Engineer: The target is an ABM domain-containing protein.

Target sequence: MHAVFRRYEGVTDPAEAGRRVNEGFVPLIQQVPGFVAYYWVDAGGGVMVSTSIFQDPAGAEESTQRAGGFVRDRLAELLPNPPQVTAGEVVAQA

Starting binder: GKLRFEFKFEIPEKDKEKIRELVKEAKKAKGAGARIEAIFAVLWILMRAAKDEETKKDIDEVYDLIEEGFDVSAESEGDNVTITLEKN

Predicted structure:
Amino acid sequence: MHAVFRRYEGVTDPAEAGRRVNEGFVPLIQQVPGFVAYYWVDAGGGVMVSTSIFQDPAGAEESTQRAGGFVRDRLAELLPNPPQVTAGEVVAQA
Amino acid sequence: GKLRFEFKFEIPEKDKEKIRELVKEAKKAKGAGARIEAIFAVLWILMRAAKDEETKKDIDEVYDLIEEGFDVSAESEGDNVTITLEKN
């Protein structure tokens, strides 16, 4: 199982970012083979963290390829900085 | 074949250094996913700094080619970034 975390800073409108993700990105990522779960977290202070979980790295790679256009078209104006990305194997879960 | 996009930019030195670091990350990335993430971060900085429509159009085309599944790589030299895409 593979997880990708993306940390965004400087976000001024987390509610609107969340709405756009719910409307446009969630349907897209759910169609990627091996999809398990997706969460966007409003951590406050302009910080948002997304979590993408896939059965294996191939699905995570495909979701990244598909996400670029959505982020460019619908999110980039709300996300002033590129994310810090952390990804790896899930070694413990519930 | 191969498609090449060259971007020369006038941006803060801190952002230039970040682009150079991201290009290095893309070159040593293990797997296309990590390489694409680093290159998307480069495109983000370039789009944020872009002042002309032709540059923005070129950046948009790179995004589209990556979404279509082209293999992507990046090189940097001085104030230039070259992004190369190839269909396999």

Analyst: Every structure and binding outcome here is computed rather than measured.

Engineer: The first variant makes binder edits p.Phe40Tyr and p.Glu67Leu. Phe40, in helix 2, rests against target Thr64 and Gly68, and Glu67, in helix 3, against target Arg66. What happens?

Analyst: It is a better predicted binder and becomes the reference. Tyr40 hydrogen-bonds to the backbone of target Gln65, and the backbones of binder Ile66 and Leu67 also bond to Gln65, although binder Glu37 loses its hydrogen bond to target Thr64. The added hydroxyl plausibly helps, but neither edit is isolated.

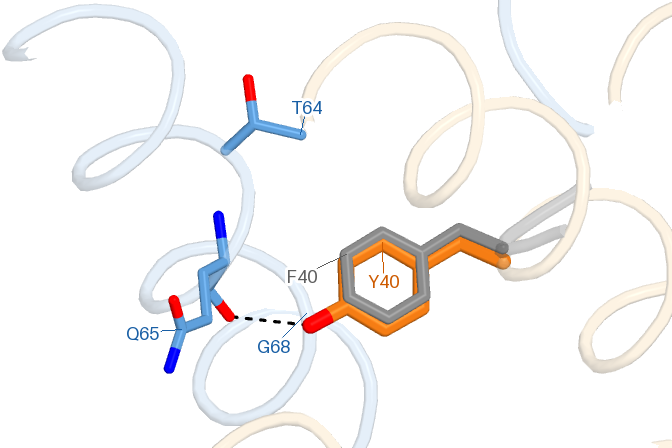
The p.Phe40Tyr edit near target Thr64, Gln65 and Gly68, with the old side chain gray, the new one orange and target residues blue. The close-ups each come from a single predicted structure, whose polar contacts are dashed; the text goes by what most predictions agree on, which may be fewer bonds.

Engineer: What about p.Ala41Asp, p.Arg48Ile and p.Tyr63Glu? The old residues respectively contact target Pro82, the Pro80 backbone, and Gly68 and Arg72.

Analyst: Predicted affinity is far lower, with no reliable placement of the binder. Charge against proline, a lost hydrogen bond or the missing ring could each contribute.

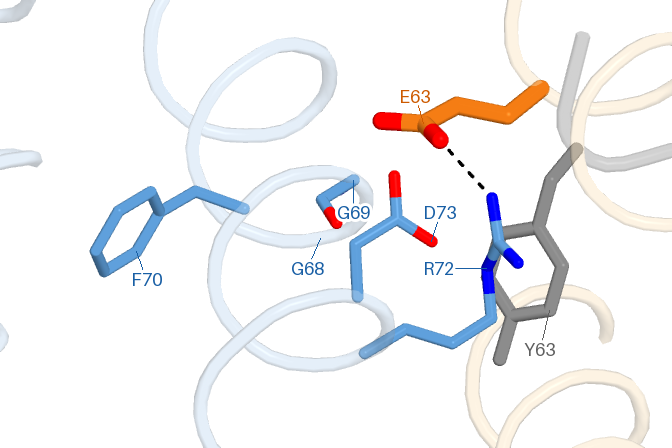
The p.Tyr63Glu edit near target Gly68, Gly69 and Arg72.

Engineer: And p.Glu37Arg alone? Glu37, in helix 2, forms a salt bridge with target Arg6 and lies against Thr64 and Val85.

Analyst: The calculation strongly disfavors it and finds no convincing complex. A long, positive side chain facing Arg6 probably turns attraction into repulsion.

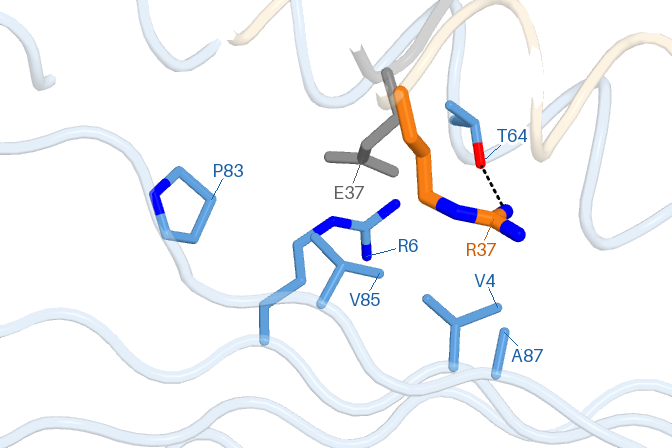
The p.Glu37Arg edit near target Arg6, Thr64 and Val85.

Engineer: Suppose p.Glu37Arg comes with p.Tyr63Leu, replacing the ring against target Gly68 and Arg72?

Analyst: This is a much poorer predicted binder than the reference, again without dependable docking. Arg37 alone has that effect, so Leu63 cannot be judged.

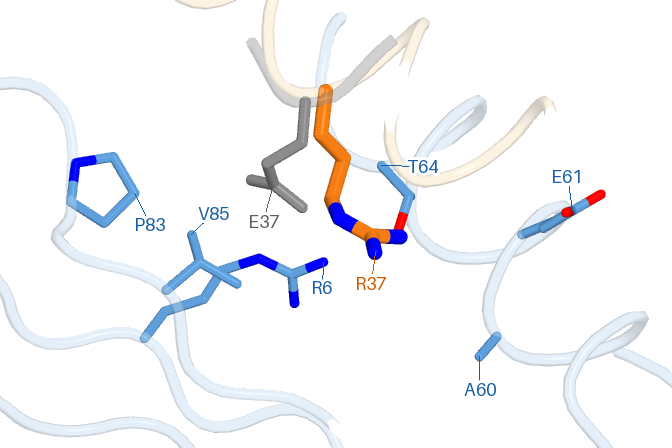
The p.Glu37Arg edit, overlaid on the earlier design's pose, near target Arg6, Thr64 and Val85.

Engineer: How about p.Ala41Asp, p.Asp60Leu and p.Tyr63Ser? Ala41 meets target Pro82, while Asp60's backbone and Tyr63's ring engage target Arg72.

Analyst: They are expected to reduce affinity sharply, and the binder's placement is uncertain. Removing both an acid and a ring near Arg72 may be costly, but Asp41 could also be responsible.

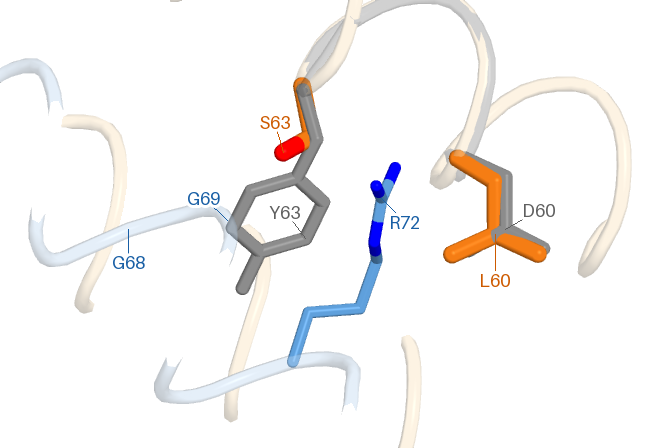
The p.Tyr63Ser and p.Asp60Leu edits, overlaid on the earlier design's pose, near target Gly68, Gly69 and Arg72.

Engineer: Take p.Glu37Ser with p.Asn80Phe. Glu37 pairs with target Arg6, while Asn80, in strand 3, has no regular target partner.

Analyst: Predicted affinity is about unchanged, so the reference stays. Ser37 only grazes target Arg6, Thr64 and Val85, and Phe80 stays out of contact. Binder Ala32 and Ile36 gain contacts with target Glu61 and Thr64, perhaps offsetting the lost salt bridge.

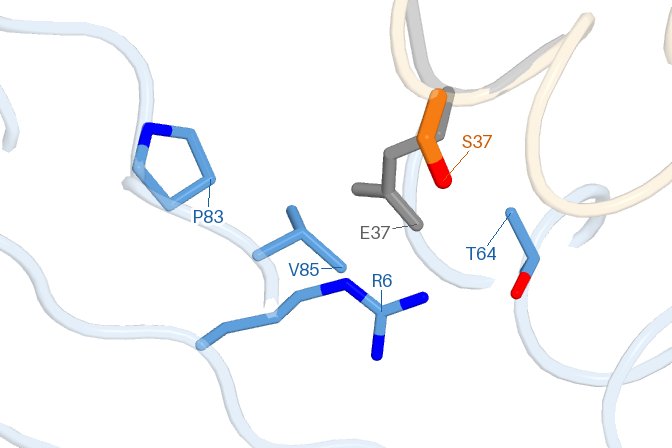
The p.Glu37Ser edit near target Arg6, Thr64 and Val85.

Engineer: What of p.Ile66Asp and p.Gly69Leu? Ile66's backbone bonds to target Gln65, which the binder's loop residue Gly69 brushes.

Analyst: The pair is heavily disfavored by the calculation, with no trustworthy binding arrangement. Replacing a hydrophobic helix residue and a flexible glycine might distort the end of helix 3.

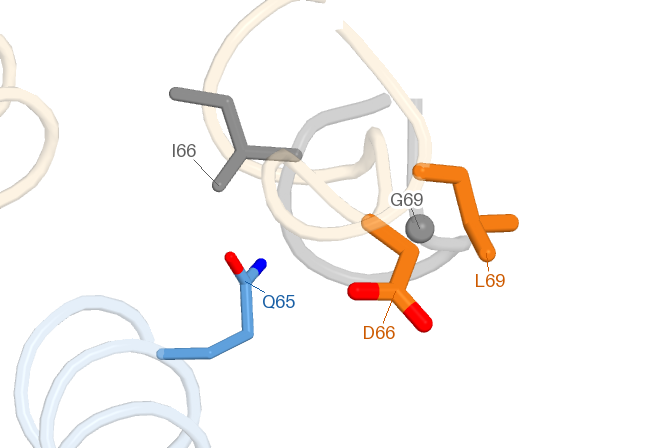
The p.Ile66Asp and p.Gly69Leu edits near target Gln65.

Engineer: And p.Trp44Arg with p.Asp64Asn? Trp44, in helix 2, nestles among target Tyr8, Val71, Leu79 and Asn81 through Pro83, bonding to Leu79's backbone. Asp64 forms a salt bridge with target Arg72.

Analyst: Predicted affinity is much lower, and no clear pose emerges. Putting charge in a largely nonpolar patch and neutralizing Arg72's partner are both plausible causes.

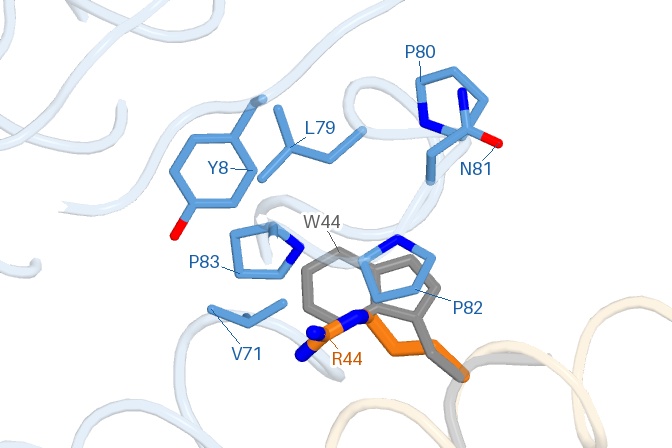
The p.Trp44Arg edit, overlaid on the earlier design's pose, near target Tyr8, Val71, Leu79 and Pro82.

Engineer: Consider p.Gly31Val, p.Tyr63Arg and p.Leu67Asn. Gly31, in a loop, skims target Glu61; Tyr63 contacts target Gly68 and Arg72; Leu67 meets target Gln65 and Arg66.

Analyst: That gives a far poorer predicted binder with no settled position. Arg63 may repel target Arg72, though the other edits cloud that reading.

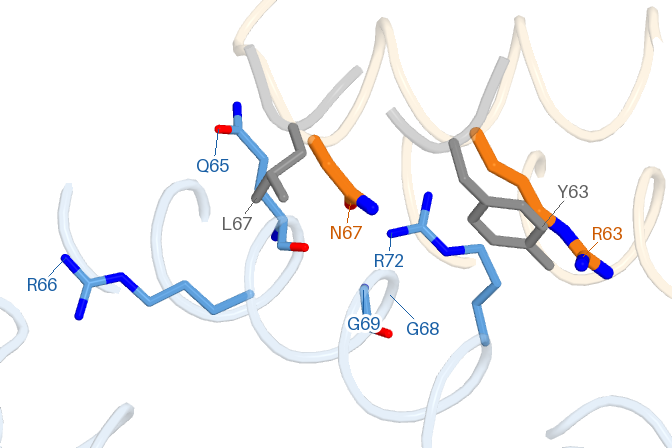
The p.Leu67Asn and p.Tyr63Arg edits near target Gln65, Arg66, Gly68 and Arg72.

Engineer: What does p.Glu37Asp do, shortening the acid that pairs with target Arg6?

Analyst: It is expected to enhance affinity and joins the reference. Asp37 keeps the salt bridge and the contacts with target Thr64 and Val85. Binder Ala32 and Ile36 gain contacts with target Glu61 and Thr64, while Ile66 and Leu67 lose their bonds to target Gln65. The shorter acid may let helix 2 settle closer, as serine seems to, while preserving the charge pair.

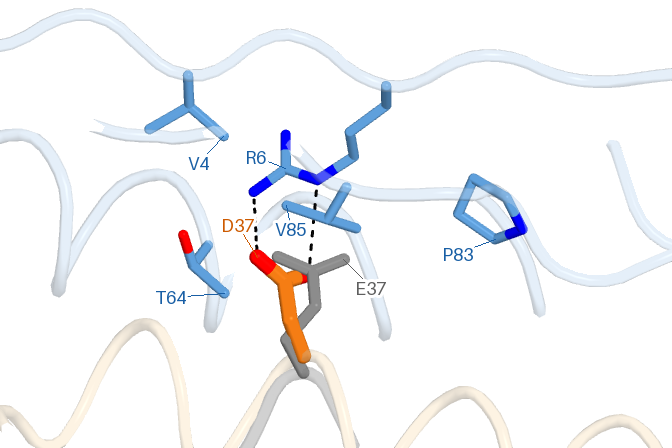
The p.Glu37Asp edit near target Arg6, Thr64 and Val85.

Engineer: Now p.Gly33His, p.Tyr40Thr and p.Trp44Leu, all in helix 2? Gly33 grazes target Glu61 and Thr64, Tyr40 bonds to target Gln65, and Trp44 fills the patch around target Val71.

Analyst: The calculation strongly disfavors them and yields no credible complex. Histidine may crowd a close approach, while losing both aromatic side chains probably leaves gaps.

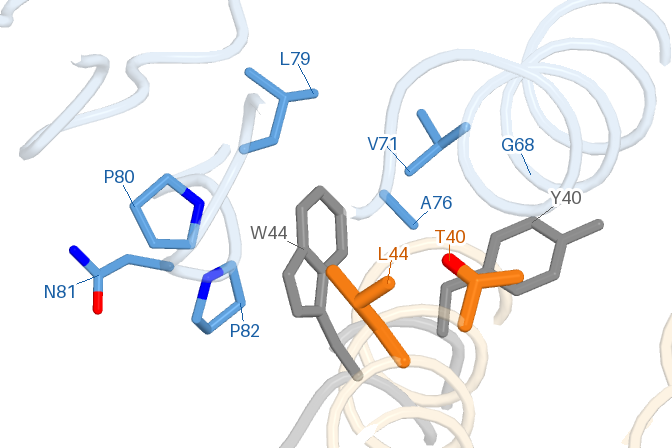
The p.Trp44Leu and p.Tyr40Thr edits near target Gly68, Val71, Leu79 and Pro82.

Engineer: And p.Glu10Lys, p.Tyr40Asp and p.Leu67Ala? Glu10 is a noncontacting loop residue, Tyr40 covers target Thr64, Gln65 and Gly68, and Leu67 now rests on target Gly69.

Analyst: Predicted affinity is far lower. Asp40 only brushes target Pro83 and Ala67 target Gln65, while Lys10 contacts nothing. Despite some new contacts elsewhere, binder Trp44 loses its hydrogen bond and Ile45 leaves target Pro82. The smaller side chains probably cover the target helix poorly.

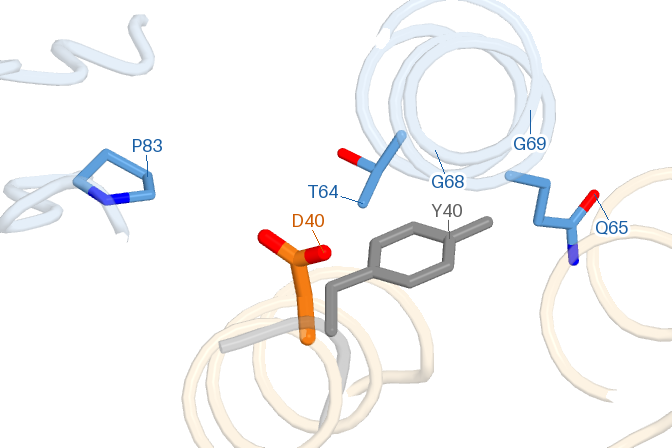
The p.Tyr40Asp edit near target Thr64, Gln65, Gly68 and Pro83.

Engineer: What about p.Lys28Asn, at a helix 1 position with no lasting target contact?

Analyst: The calculation is essentially indifferent, and the edit is not kept. Asn28 also stays clear of the target, which likely explains this.

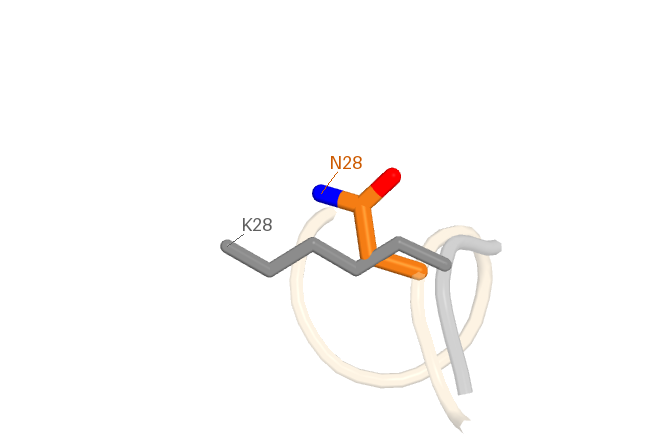
The p.Lys28Asn edit, with no target residue near enough to draw.

Engineer: How do p.Ala32Lys, p.Trp44Met and p.Asn80Ser fare? Ala32, in helix 2, touches target Glu61, Trp44 spans the patch around target Val71 and Pro82, and Asn80 is outside the interface.

Analyst: This is a much better predicted binder, and all three edits enter the reference. Lys32 contacts Glu61, with no modelled salt bridge, and Ser80 remains uninvolved. Met44 retains only Val71 and Pro82, and binder Tyr40 leaves target Thr64. The contacts don't explain the gain. Complementary charge or methionine's flexibility might help, but neither is isolated.

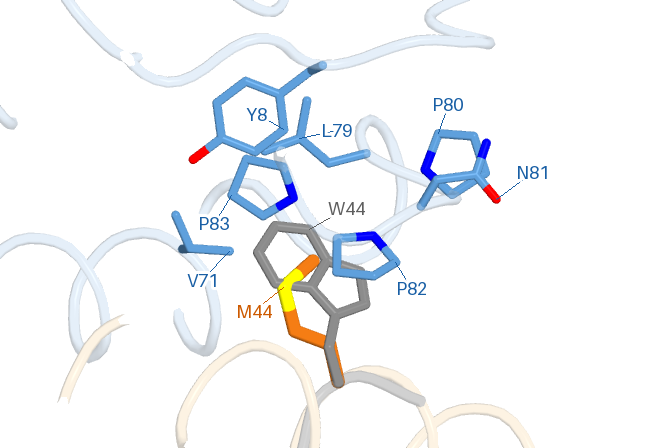
The p.Trp44Met edit near target Tyr8, Val71, Leu79 and Pro82.

Engineer: And p.Arg48Val with p.Asp60Glu? Arg48, in helix 2, hydrogen-bonds to target Asn81 and the Pro80 backbone. Asp60, in helix 3, makes a salt bridge and a backbone bond with target Arg72.

Analyst: They are expected to reduce affinity greatly. Glu60 preserves both interactions, whereas Val48 loses touch with the target. That suggests the missing arginine is the likelier cause.

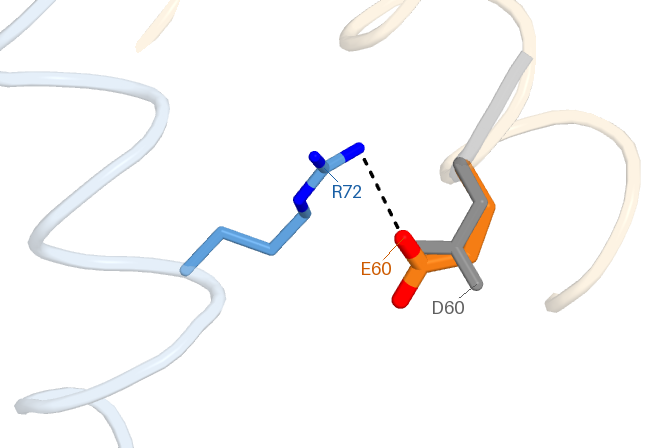
The p.Asp60Glu edit near target Arg72.

Engineer: What about p.Lys32Met and p.Gly33Tyr? Lys32 lies against target Glu61, and Gly33 just reaches target Glu61 and Thr64.

Analyst: The variant is strongly disfavored by the calculation, even though Met32 still meets Glu61 and Tyr33 contacts target Val4, Ala60, Glu61, Thr64 and Ala87. The ring may be too bulky there, or lysine's charge may be missed.

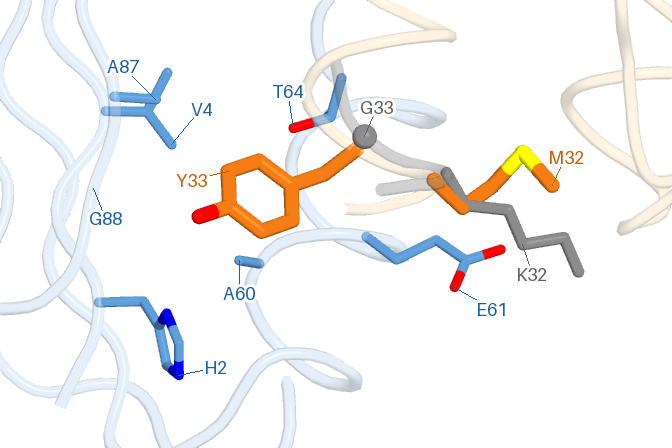
The p.Gly33Tyr and p.Lys32Met edits near target Val4, Ala60, Glu61, Thr64 and Ala87.

Engineer: Take p.Lys24Glu and p.Lys28Asn in helix 1, with p.Ile39Val in helix 2. None of these positions consistently meets the target.

Analyst: Predicted affinity is about the same, and the reference stands. The replacements make no target contacts either, which probably accounts for it.

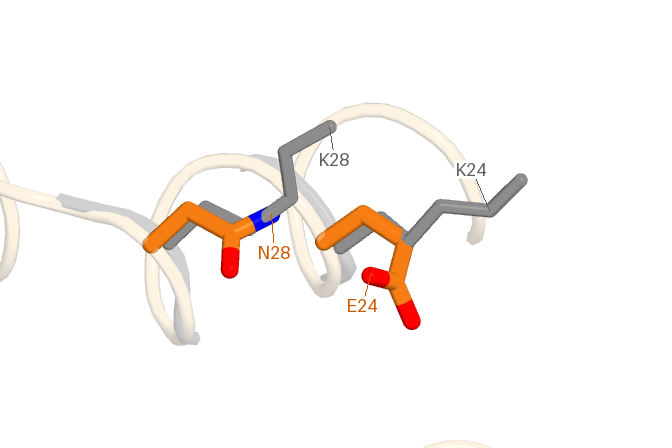
The p.Lys24Glu and p.Lys28Asn edits, with no target residue near enough to draw.

Engineer: And p.Asp15Ser, p.Tyr40Leu and p.Glu61Lys? Binder Asp15 and Glu61 lack target partners, while Tyr40 lies along target Gln65 and Gly68.

Analyst: It is a poorer predicted binder. Leu40 contacts target Thr64 and Gly68 but lacks the hydrogen bond to Gln65, and binder Arg48 loses its bond to target Asn81. Ser15 and Lys61 remain out of contact, so losing tyrosine is the likeliest explanation.

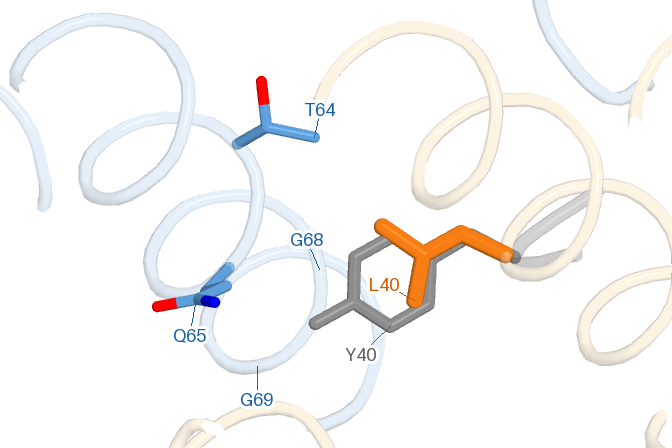
The p.Tyr40Leu edit near target Thr64, Gln65 and Gly68.

Engineer: Which design is best overall?

Analyst: The reference carrying p.Ala32Lys, p.Glu37Asp, p.Phe40Tyr, p.Trp44Met, p.Glu67Leu and p.Asn80Ser. Its predicted affinity is far higher than the start's, and its interface is modelled confidently.

Final sequence: GKLRFEFKFEIPEKDKEKIRELVKEAKKAKGKGARIDAIYAVLMILMRAAKDEETKKDIDEVYDLILEGFDVSAESEGDSVTITLEKN

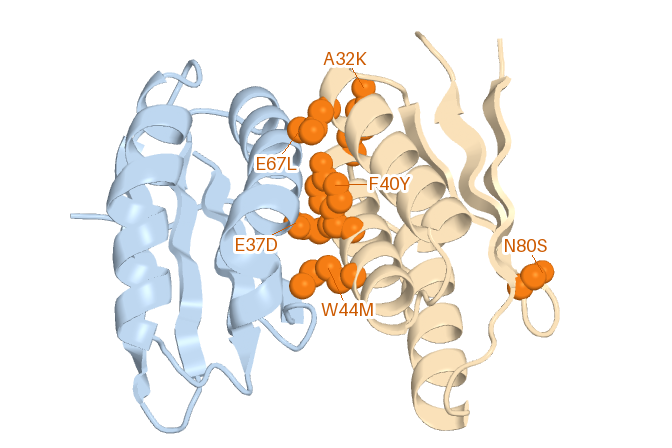
The whole final complex, with the target pale blue, the binder pale orange and side chains that differ from the start as orange spheres.

Engineer: So what does this target want from a binder?

Analyst: The predictions favor an interface carried by helices 2 and 3. The clearest preference is a short acid at binder position 37, facing target Arg6.

Mostly from combined edits, they also favor Lys32 beside target Glu61, a tiny residue at 33, and Tyr40 bonding to the target's Gln65 backbone. Nonpolar Ala41, Met44 and Ile45 cover target Pro82, with Arg48 bonding to that loop. Binder Asp60, Tyr63 and Asp64 surround target Arg72, while Ile36 and Leu67 rest against the target helix.

They disfavor arginine at 37 and, less certainly, bulk at 33, charge at 41 or 44, and giving up Tyr40, Arg48 or Tyr63.